Student: Which surface of the target does this binder cover?

Tutor: A mostly helical patch on a response regulator transcription factor from Stappiaceae, with small and nonpolar side chains flanked by charged ones. The binder is a 71-residue minibinder. Every structure and binding effect here is computed, not measured.

Student: The target sequence is: MDGIAGAYFCERESFDEKLLDDADGFTTRTEGIAPGLKVLSTRQREIVRLASEGLLNKQIAWQLGITVATVKAHMSLAIERLSARNRTHAVAIYVRETLTR

The starting binder is: SKEILKKLKKIIEKAAEKGKDALYKAIEKAVEFGDKNGNDELIEEILKYVKDLAKEKGIKLKFDFFDDDDE

The two are predicted to dock like this:
Amino acid sequence: MDGIAGAYFCERESFDEKLLDDADGFTTRTEGIAPGLKVLSTRQREIVRLASEGLLNKQIAWQLGITVATVKAHMSLAIERLSARNRTHAVAIYVRETLTR
Amino acid sequence: SKEILKKLKKIIEKAAEKGKDALYKAIEKAVEFGDKNGNDELIEEILKYVKDLAKEKGIKLKFDFFDDDDE
């Protein structure tokens, strides 16, 4: 009888609203809930790995045979994908994931 | 070619209207396309376009990671 109306009532309004209430807490409030490395493309993982070995963007570019601009672009996209605050945080996430897995 | 650049710019413009998340996805695809094809000029033009577009639309991106060094 109340199947449709019950679905509206039991939309579990809290689950979506709590996620929205935590909008700051998604990646911005919680600041580092790190997804796994699978969110990165192969190129992005490779670039973050080289950064974790201490290479500068120029050195990464030289090793991969691409431009510094291309390295910076991939790095920025990787930082976004990892929900990291900056390059240093992205490297820390990468290292942690590789050590625990 | 110039047709590819025009197509990518349009895709990025439309993505910017949808939101920052869509914009990042469009930039990523354009960069991967240019990287795969060894087309550094395409990547440079796209990044210039994104920078100008974000400024025009008041979108704050992590541009210091796109254009700035890591020194």
């Amino acid at each position: 009888m109340d199947g449709i109306a019950g679905a509206y009532f039991c939309e579990r309004e809290s689950f979506d609203e709590k996620l929205l209430d935590d909008a700051d807490g998604f990646t911005t409030r919680t600041e580092g809930i790190a997804p796994g490395l699978k969110v990165l493309s192969t190129r992005q993982r490779e670039i973050v790995r080289l950064a974790s070995e201490g290479l500068l963007n120029k050195q990464i570019a030289w090793q991969l045979g691409i431009t510094v601009a291309t390295v910076k672009a991939h790095m920025s996209l990787a930082i976004e994908r990892l929900s990291a605050r900056n390059r240093t945080h992205a490297v820390a996430i990468y290292v942690r994931e590789t050590l625990t897995r | 070619s110039k047709e590819i650049l025009k197509k990518l710019k349009k895709i990025i413009e439309k993505a910017a209207e949808k939101g920052k998340d869509a914009l990042y996805k469009a930039i990523e695809k354009a960069v991967e396309f240019g990287d795969k094809n060894g087309n550094d000029e395409l990547i440079e033009e796209i990044l210039k376009y994104v920078k100008d577009l974000a400024k025009e639309k008041g979108i704050k991106l992590k541009f210091d990671f796109f254009d700035d060094d890591d020194e």

How do they meet?

Tutor: On the binder's second helix, V31 rests against target A73, H74 and L77, while E28 and D35 form salt bridges with target R81 and R43, respectively. The third helix covers target T67, T70 and A73, and a loop with an acidic tail adds further contacts. Each round is compared with the incumbent, the best design so far.

Student: Would you expect Y24I+K25N to destabilise the complex?

Tutor: No, it is likely stabilised, and this becomes the incumbent. Both substitutions lie in the binder's second helix. I24 leans on target E80 as the tyrosine does, while N25 gains a hydrogen bond to target R81 where the lysine has no lasting contact. The binder shifts, and its K20 takes over from K62 in the salt bridge to target E80. A neutral amide plausibly suits an arginine neighbour better than lysine, but neither substitution is tested alone.

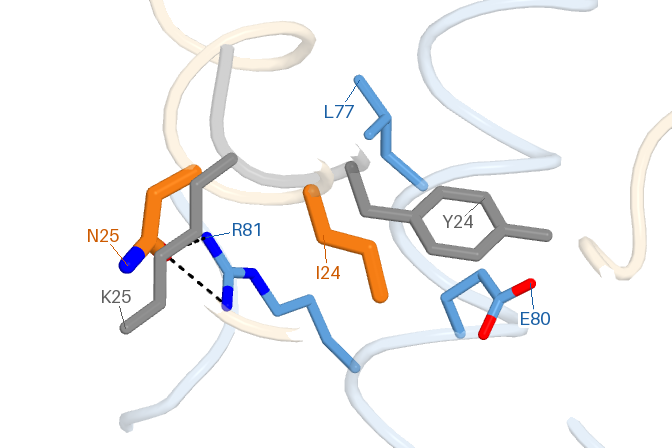
Y24I+K25N with target L77, E80 and R81, showing old side chains in gray, new ones in orange and target residues in blue. Only one of the repeated predictions is pictured each time, with dashes for its possible hydrogen bonds; a bond that most other predictions lack is treated as absent in the text.

Student: How does F63L alter the interaction?

Tutor: It leaves the predicted interaction about the same, so the incumbent stays. In the binder's loop, phenylalanine touches target S76 and E80. Leucine keeps both and adds target L77 as the pose adjusts, so the aromatic ring seems dispensable.

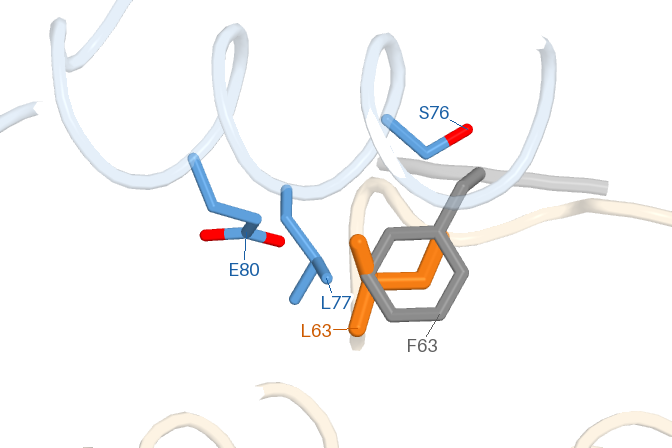
F63L with target S76, L77 and E80.

Student: Is the binder worse than the incumbent after I43Y+D67Y?

Tutor: Yes, it is predicted to bind far worse, and the pair is dropped. Binder I43, in the third helix, sits against target T70, whereas tyrosine only grazes T70 and A69. Binder E44 also loses target A69. Loop position 67 hardly reaches target K72 with either side chain. The bulky ring may fit poorly at 43, though the effects cannot be separated.

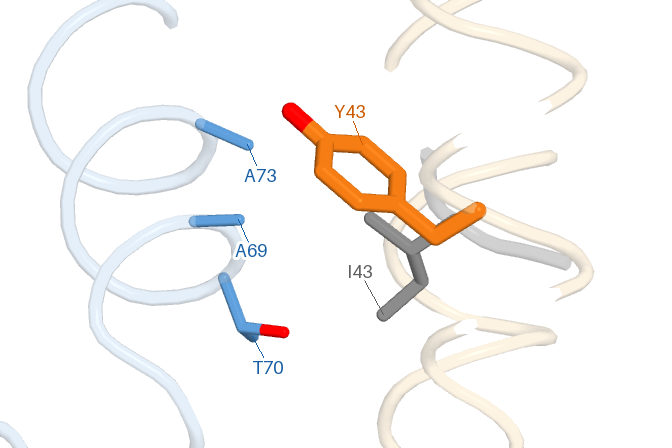
I43Y with target A69, T70 and A73.

Student: With D35R+L61I, is binding tightened or loosened?

Tutor: Greatly loosened, by the look of the prediction, so the incumbent stands. Binder D35 pairs with target R43, hydrogen-bonds to H74 and touches T70, while binder L61, in the loop, just brushes target E80. The variant cannot be placed reliably, so its contacts are unknown. Putting a positive charge opposite target R43 is a plausible cause.

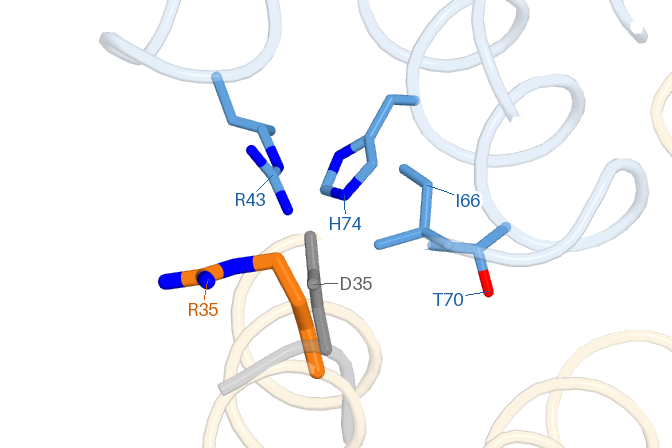
D35R laid onto the earlier design's pose, with target R43, I66, T70 and H74.

Student: Would K62N+F63Q make the binder hold on more firmly?

Tutor: No, it is expected to hold about as firmly, and neither is kept. In the binder's loop, N62 retains the lysine's contacts with target I79 and E80, exchanging a hydrogen bond to the target's A84 backbone for bonds to its S76 backbone and E80. Q63 gives up the phenylalanine's contacts. The shifted binder also picks up packing against target L19, L20 and H74, so gains may offset losses.

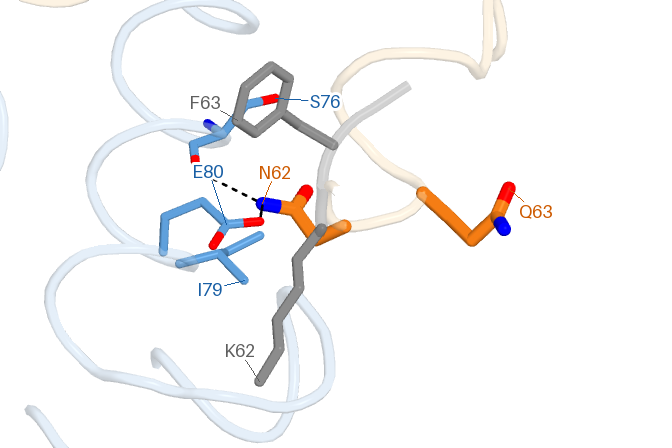
K62N+F63Q with target S76, I79 and E80, the old binder laid onto the new pose.

Student: Would you expect E71Y to destabilise the complex?

Tutor: No, the complex is likely stabilised, and E71Y joins the incumbent. At the tip of the binder's tail, glutamate scarcely meets target N86. Tyrosine lies against target L56 and R87, and its backbone hydrogen-bonds to that of target N57. A ring can cover both a leucine and the long side chain of an arginine, which may explain the gain.

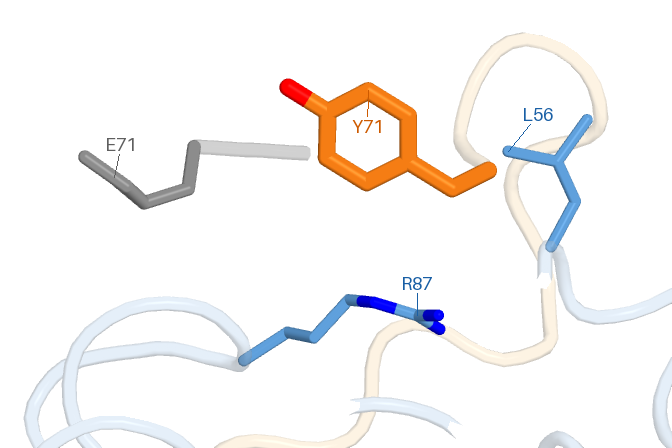
E71Y with target L56 and R87, the old binder laid onto the new pose.

Student: How does I43L+D64S alter the interaction?

Tutor: The predicted interaction is diminished, so both are discarded. Binder L43 touches target T70 just as isoleucine does. In the loop, S64 turns the aspartate's faint contact with target S76 into a hydrogen bond, and the backbone of binder F65 bonds there too. These contacts do not explain the decline.

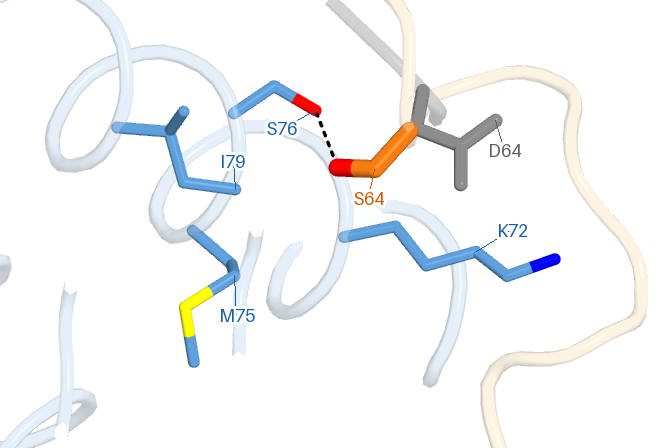
D64S with target K72, M75, S76 and I79.

Student: Does D35E+K62N make a worse binder than the incumbent?

Tutor: Yes, it is modelled as binding worse and is set aside. Binder E35 keeps the aspartate's partners and reaches target I66. Binder N62 preserves the hydrogen bonds to target E80 and A84 but no longer packs against E80. The pose moves, and binder V31 parts from target L77. Lost packing may be the cost, with neither substitution singled out.

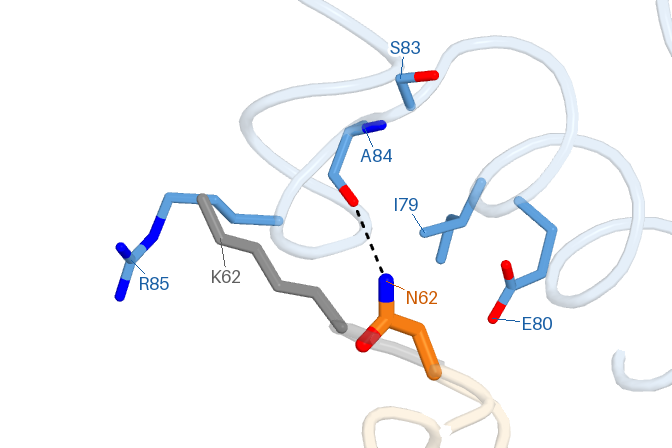
K62N with target I79, E80, S83, A84 and R85.

Student: Does E28Y+L61N tighten or loosen binding?

Tutor: It loosens predicted binding sharply, and the incumbent remains. Binder E28 bridges to target R81, hydrogen-bonds to Q44 and touches L77. Tyrosine lies against all of these and bonds to the target's S41 backbone, but sacrifices the salt bridge and the Q44 bond. Binder N61 loses the leucine's marginal contact, and in the shifted pose hydrogen bonds to target H74 and E80 disappear. Extra packing seems a poor replacement for the charge pair, although L61N may contribute.

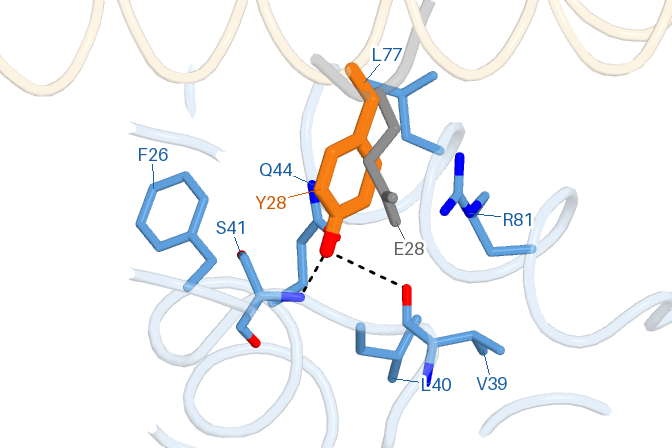
E28Y with target F26, V39, L40, S41, Q44, L77 and R81.

Student: With I4V+E28R, would the binder grip more firmly?

Tutor: No, far less firmly in the prediction, so neither carries forward. Binder R28 still touches target L77, but loses the bond to target Q44 and brings a like charge close to target R81. Binder K20 and K62 also lose their hold on target E80. In the first helix, I4V removes only a glancing contact with target L19. Both pairs that remove the acid at 28 fare badly, suggesting that it matters.

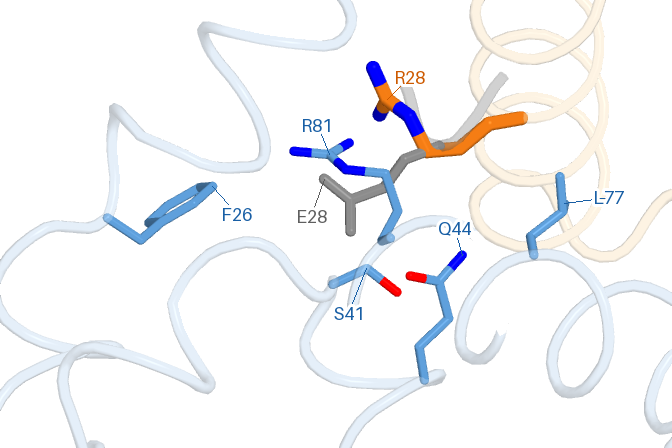
E28R with target F26, S41, Q44, L77 and R81.

Student: Would you expect I24A+K29G to destabilise the complex?

Tutor: Yes, it is likely destabilised by a large margin, and the incumbent is retained. Binder A24 loses the isoleucine's packing against target E80 and merely skims L77 and R81. Binder G29 loses the lysine's contact with target L20. The binder shifts, breaking its K20 salt bridge and K62 backbone bond to target E80. Smaller side chains cover less surface, and glycine may also weaken the second helix.

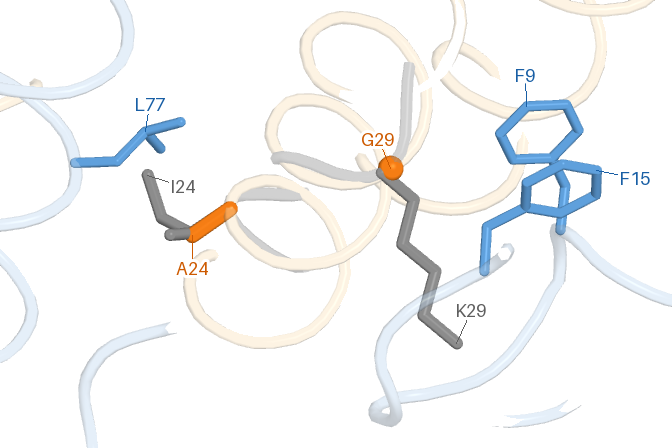
I24A+K29G with target F9, F15 and L77, the old binder laid onto the new pose.

Student: What does L47M+F65Y do to the interaction?

Tutor: The predicted interaction is enhanced, making this the incumbent. In the binder's loop, F65 rests on target K72 and S76. Y65 instead covers target K72 and A73, hydrogen-bonds to the A69 backbone, and bonds through its own backbone to K72. In the third helix, M47 leaves the leucine's place on target A73 and only brushes S76. The pose shifts, bringing binder K62 against target S83. The added hydroxyl may anchor the ring while methionine makes room, but the gain belongs to the pair.

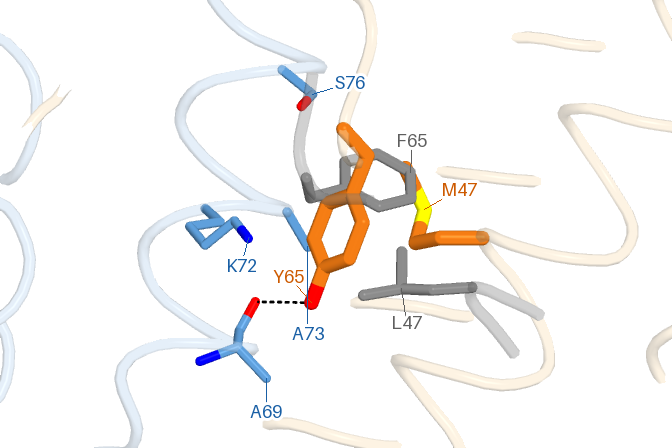
L47M+F65Y with target A69, K72, A73 and S76.

Student: Is the binder worse after M47Q+F63Y?

Tutor: Yes, computed binding is worse, so the incumbent holds. Binder position 47 remains at the fringe of the interface. Binder Y63 keeps target S76 but swaps packing against target E80 for a backbone hydrogen bond. As the pose changes, binder Y65 loses its bond to target A69 and its packing against K72 and A73, so the harm may be indirect.

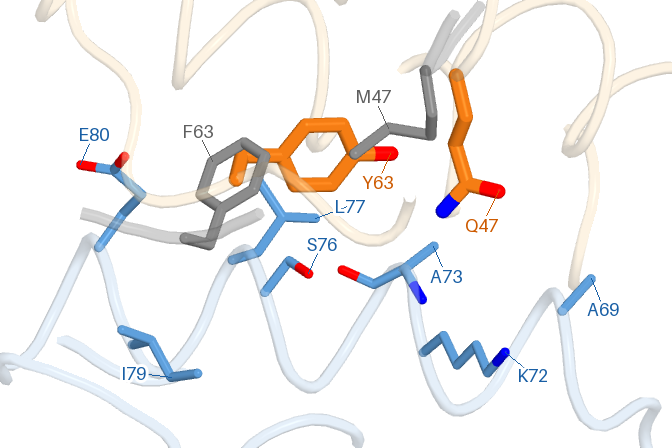
M47Q+F63Y with target A69, K72, A73, S76, L77, I79 and E80.

Student: With L61M, is binding tightened or loosened?

Tutor: Seemingly neither, going by the prediction, and leucine stays. Either side chain at this loop position only grazes target E80. A shift brings binder M47 against target A73 without evident benefit.

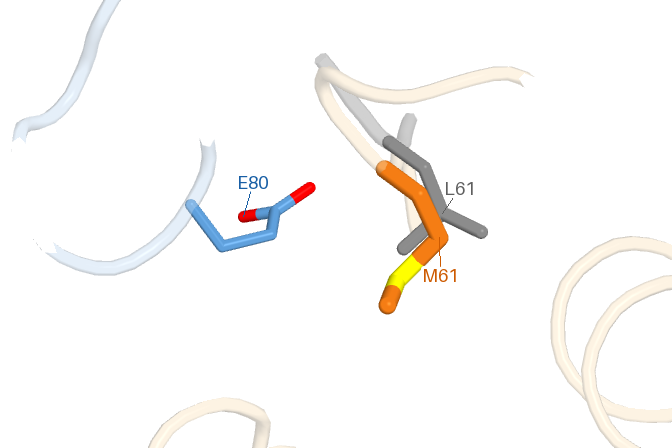
L61M with target E80.

Student: Would D35E alone give a firmer hold?

Tutor: No, the expected hold is about as firm as before, and aspartate stays. Glutamate preserves the contacts with target R43, T70 and H74 and adds I66, while binder D40 gains contacts with target T67 and A69. Either acid seems to serve. That casts suspicion on K62N in the D35E+K62N round, but the incumbent differs, and K62N is tolerated alongside F63Q.

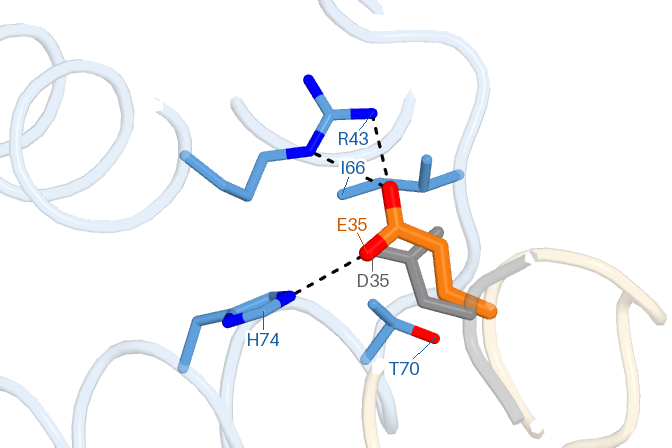
D35E with target R43, I66, T70 and H74.

Student: Would you expect E3A+L61M to destabilise the complex?

Tutor: No, its stability likely stays the same, and the incumbent is unchanged. Position 3, in the binder's first helix, makes no lasting target contact as either residue, and position 61 again just skims target E80.

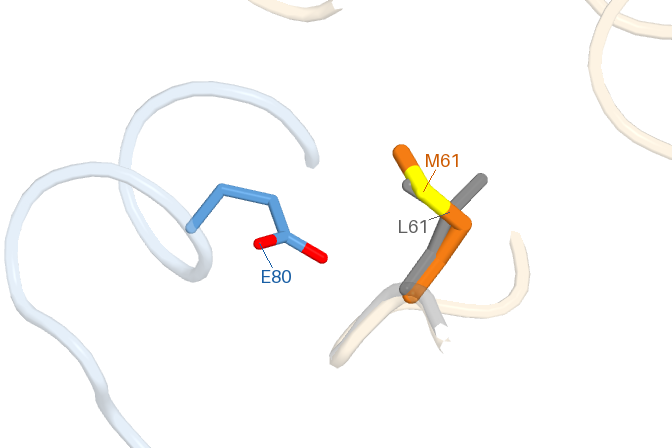
L61M, from E3A+L61M, with target E80.

Student: Which design comes out best overall?

Tutor: The one carrying Y24I+K25N+L47M+F65Y+E71Y. It is predicted to bind far better than the start, with a confidently modelled interface. Its sequence is: SKEILKKLKKIIEKAAEKGKDALINAIEKAVEFGDKNGNDELIEEIMKYVKDLAKEKGIKLKFDYFDDDDY

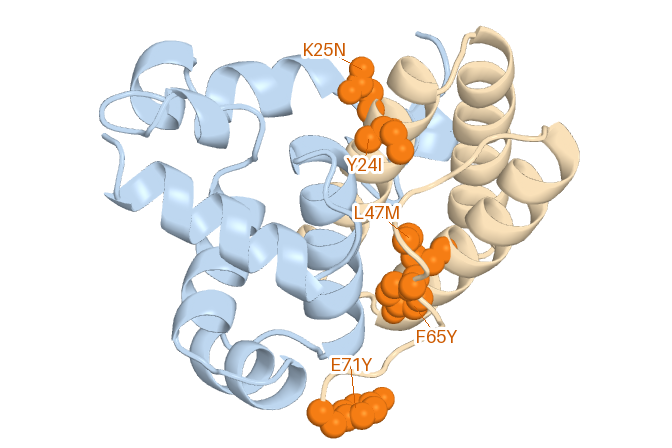
The whole final complex, with the target pale blue, the binder pale orange and side chains that differ from the start as orange spheres.

Student: So what does this target want from a binder?

Tutor: The predictions favor acids on the binder's second helix: glutamate at 28 for target R81 and Q44, and either acid at 35 for target R43 and H74. Nonpolar binder residues I27 and V31 cover the patch around target L77. The I24 and N25 pair is favored beside target E80 and R81, with binder K20 supplying a positive partner for E80.

Further along the binder, they favor keeping isoleucine at 43 against target T70, and tyrosine at 65, together with methionine at 47, to engage target A69, K72 and A73. Tyrosine at 71 helps when introduced, though its contacts are not among the steady ones in the final complex. Binder position 63 tolerates leucine, and 61 tolerates methionine.

The things to avoid are inferred from paired substitutions: arginine facing the target's arginines, tyrosine at 28 or 43, and trimming the second helix to alanine at 24 and glycine at 29. Added contacts alone do not guarantee better predicted binding, especially when they cost an existing charge pair or established packing.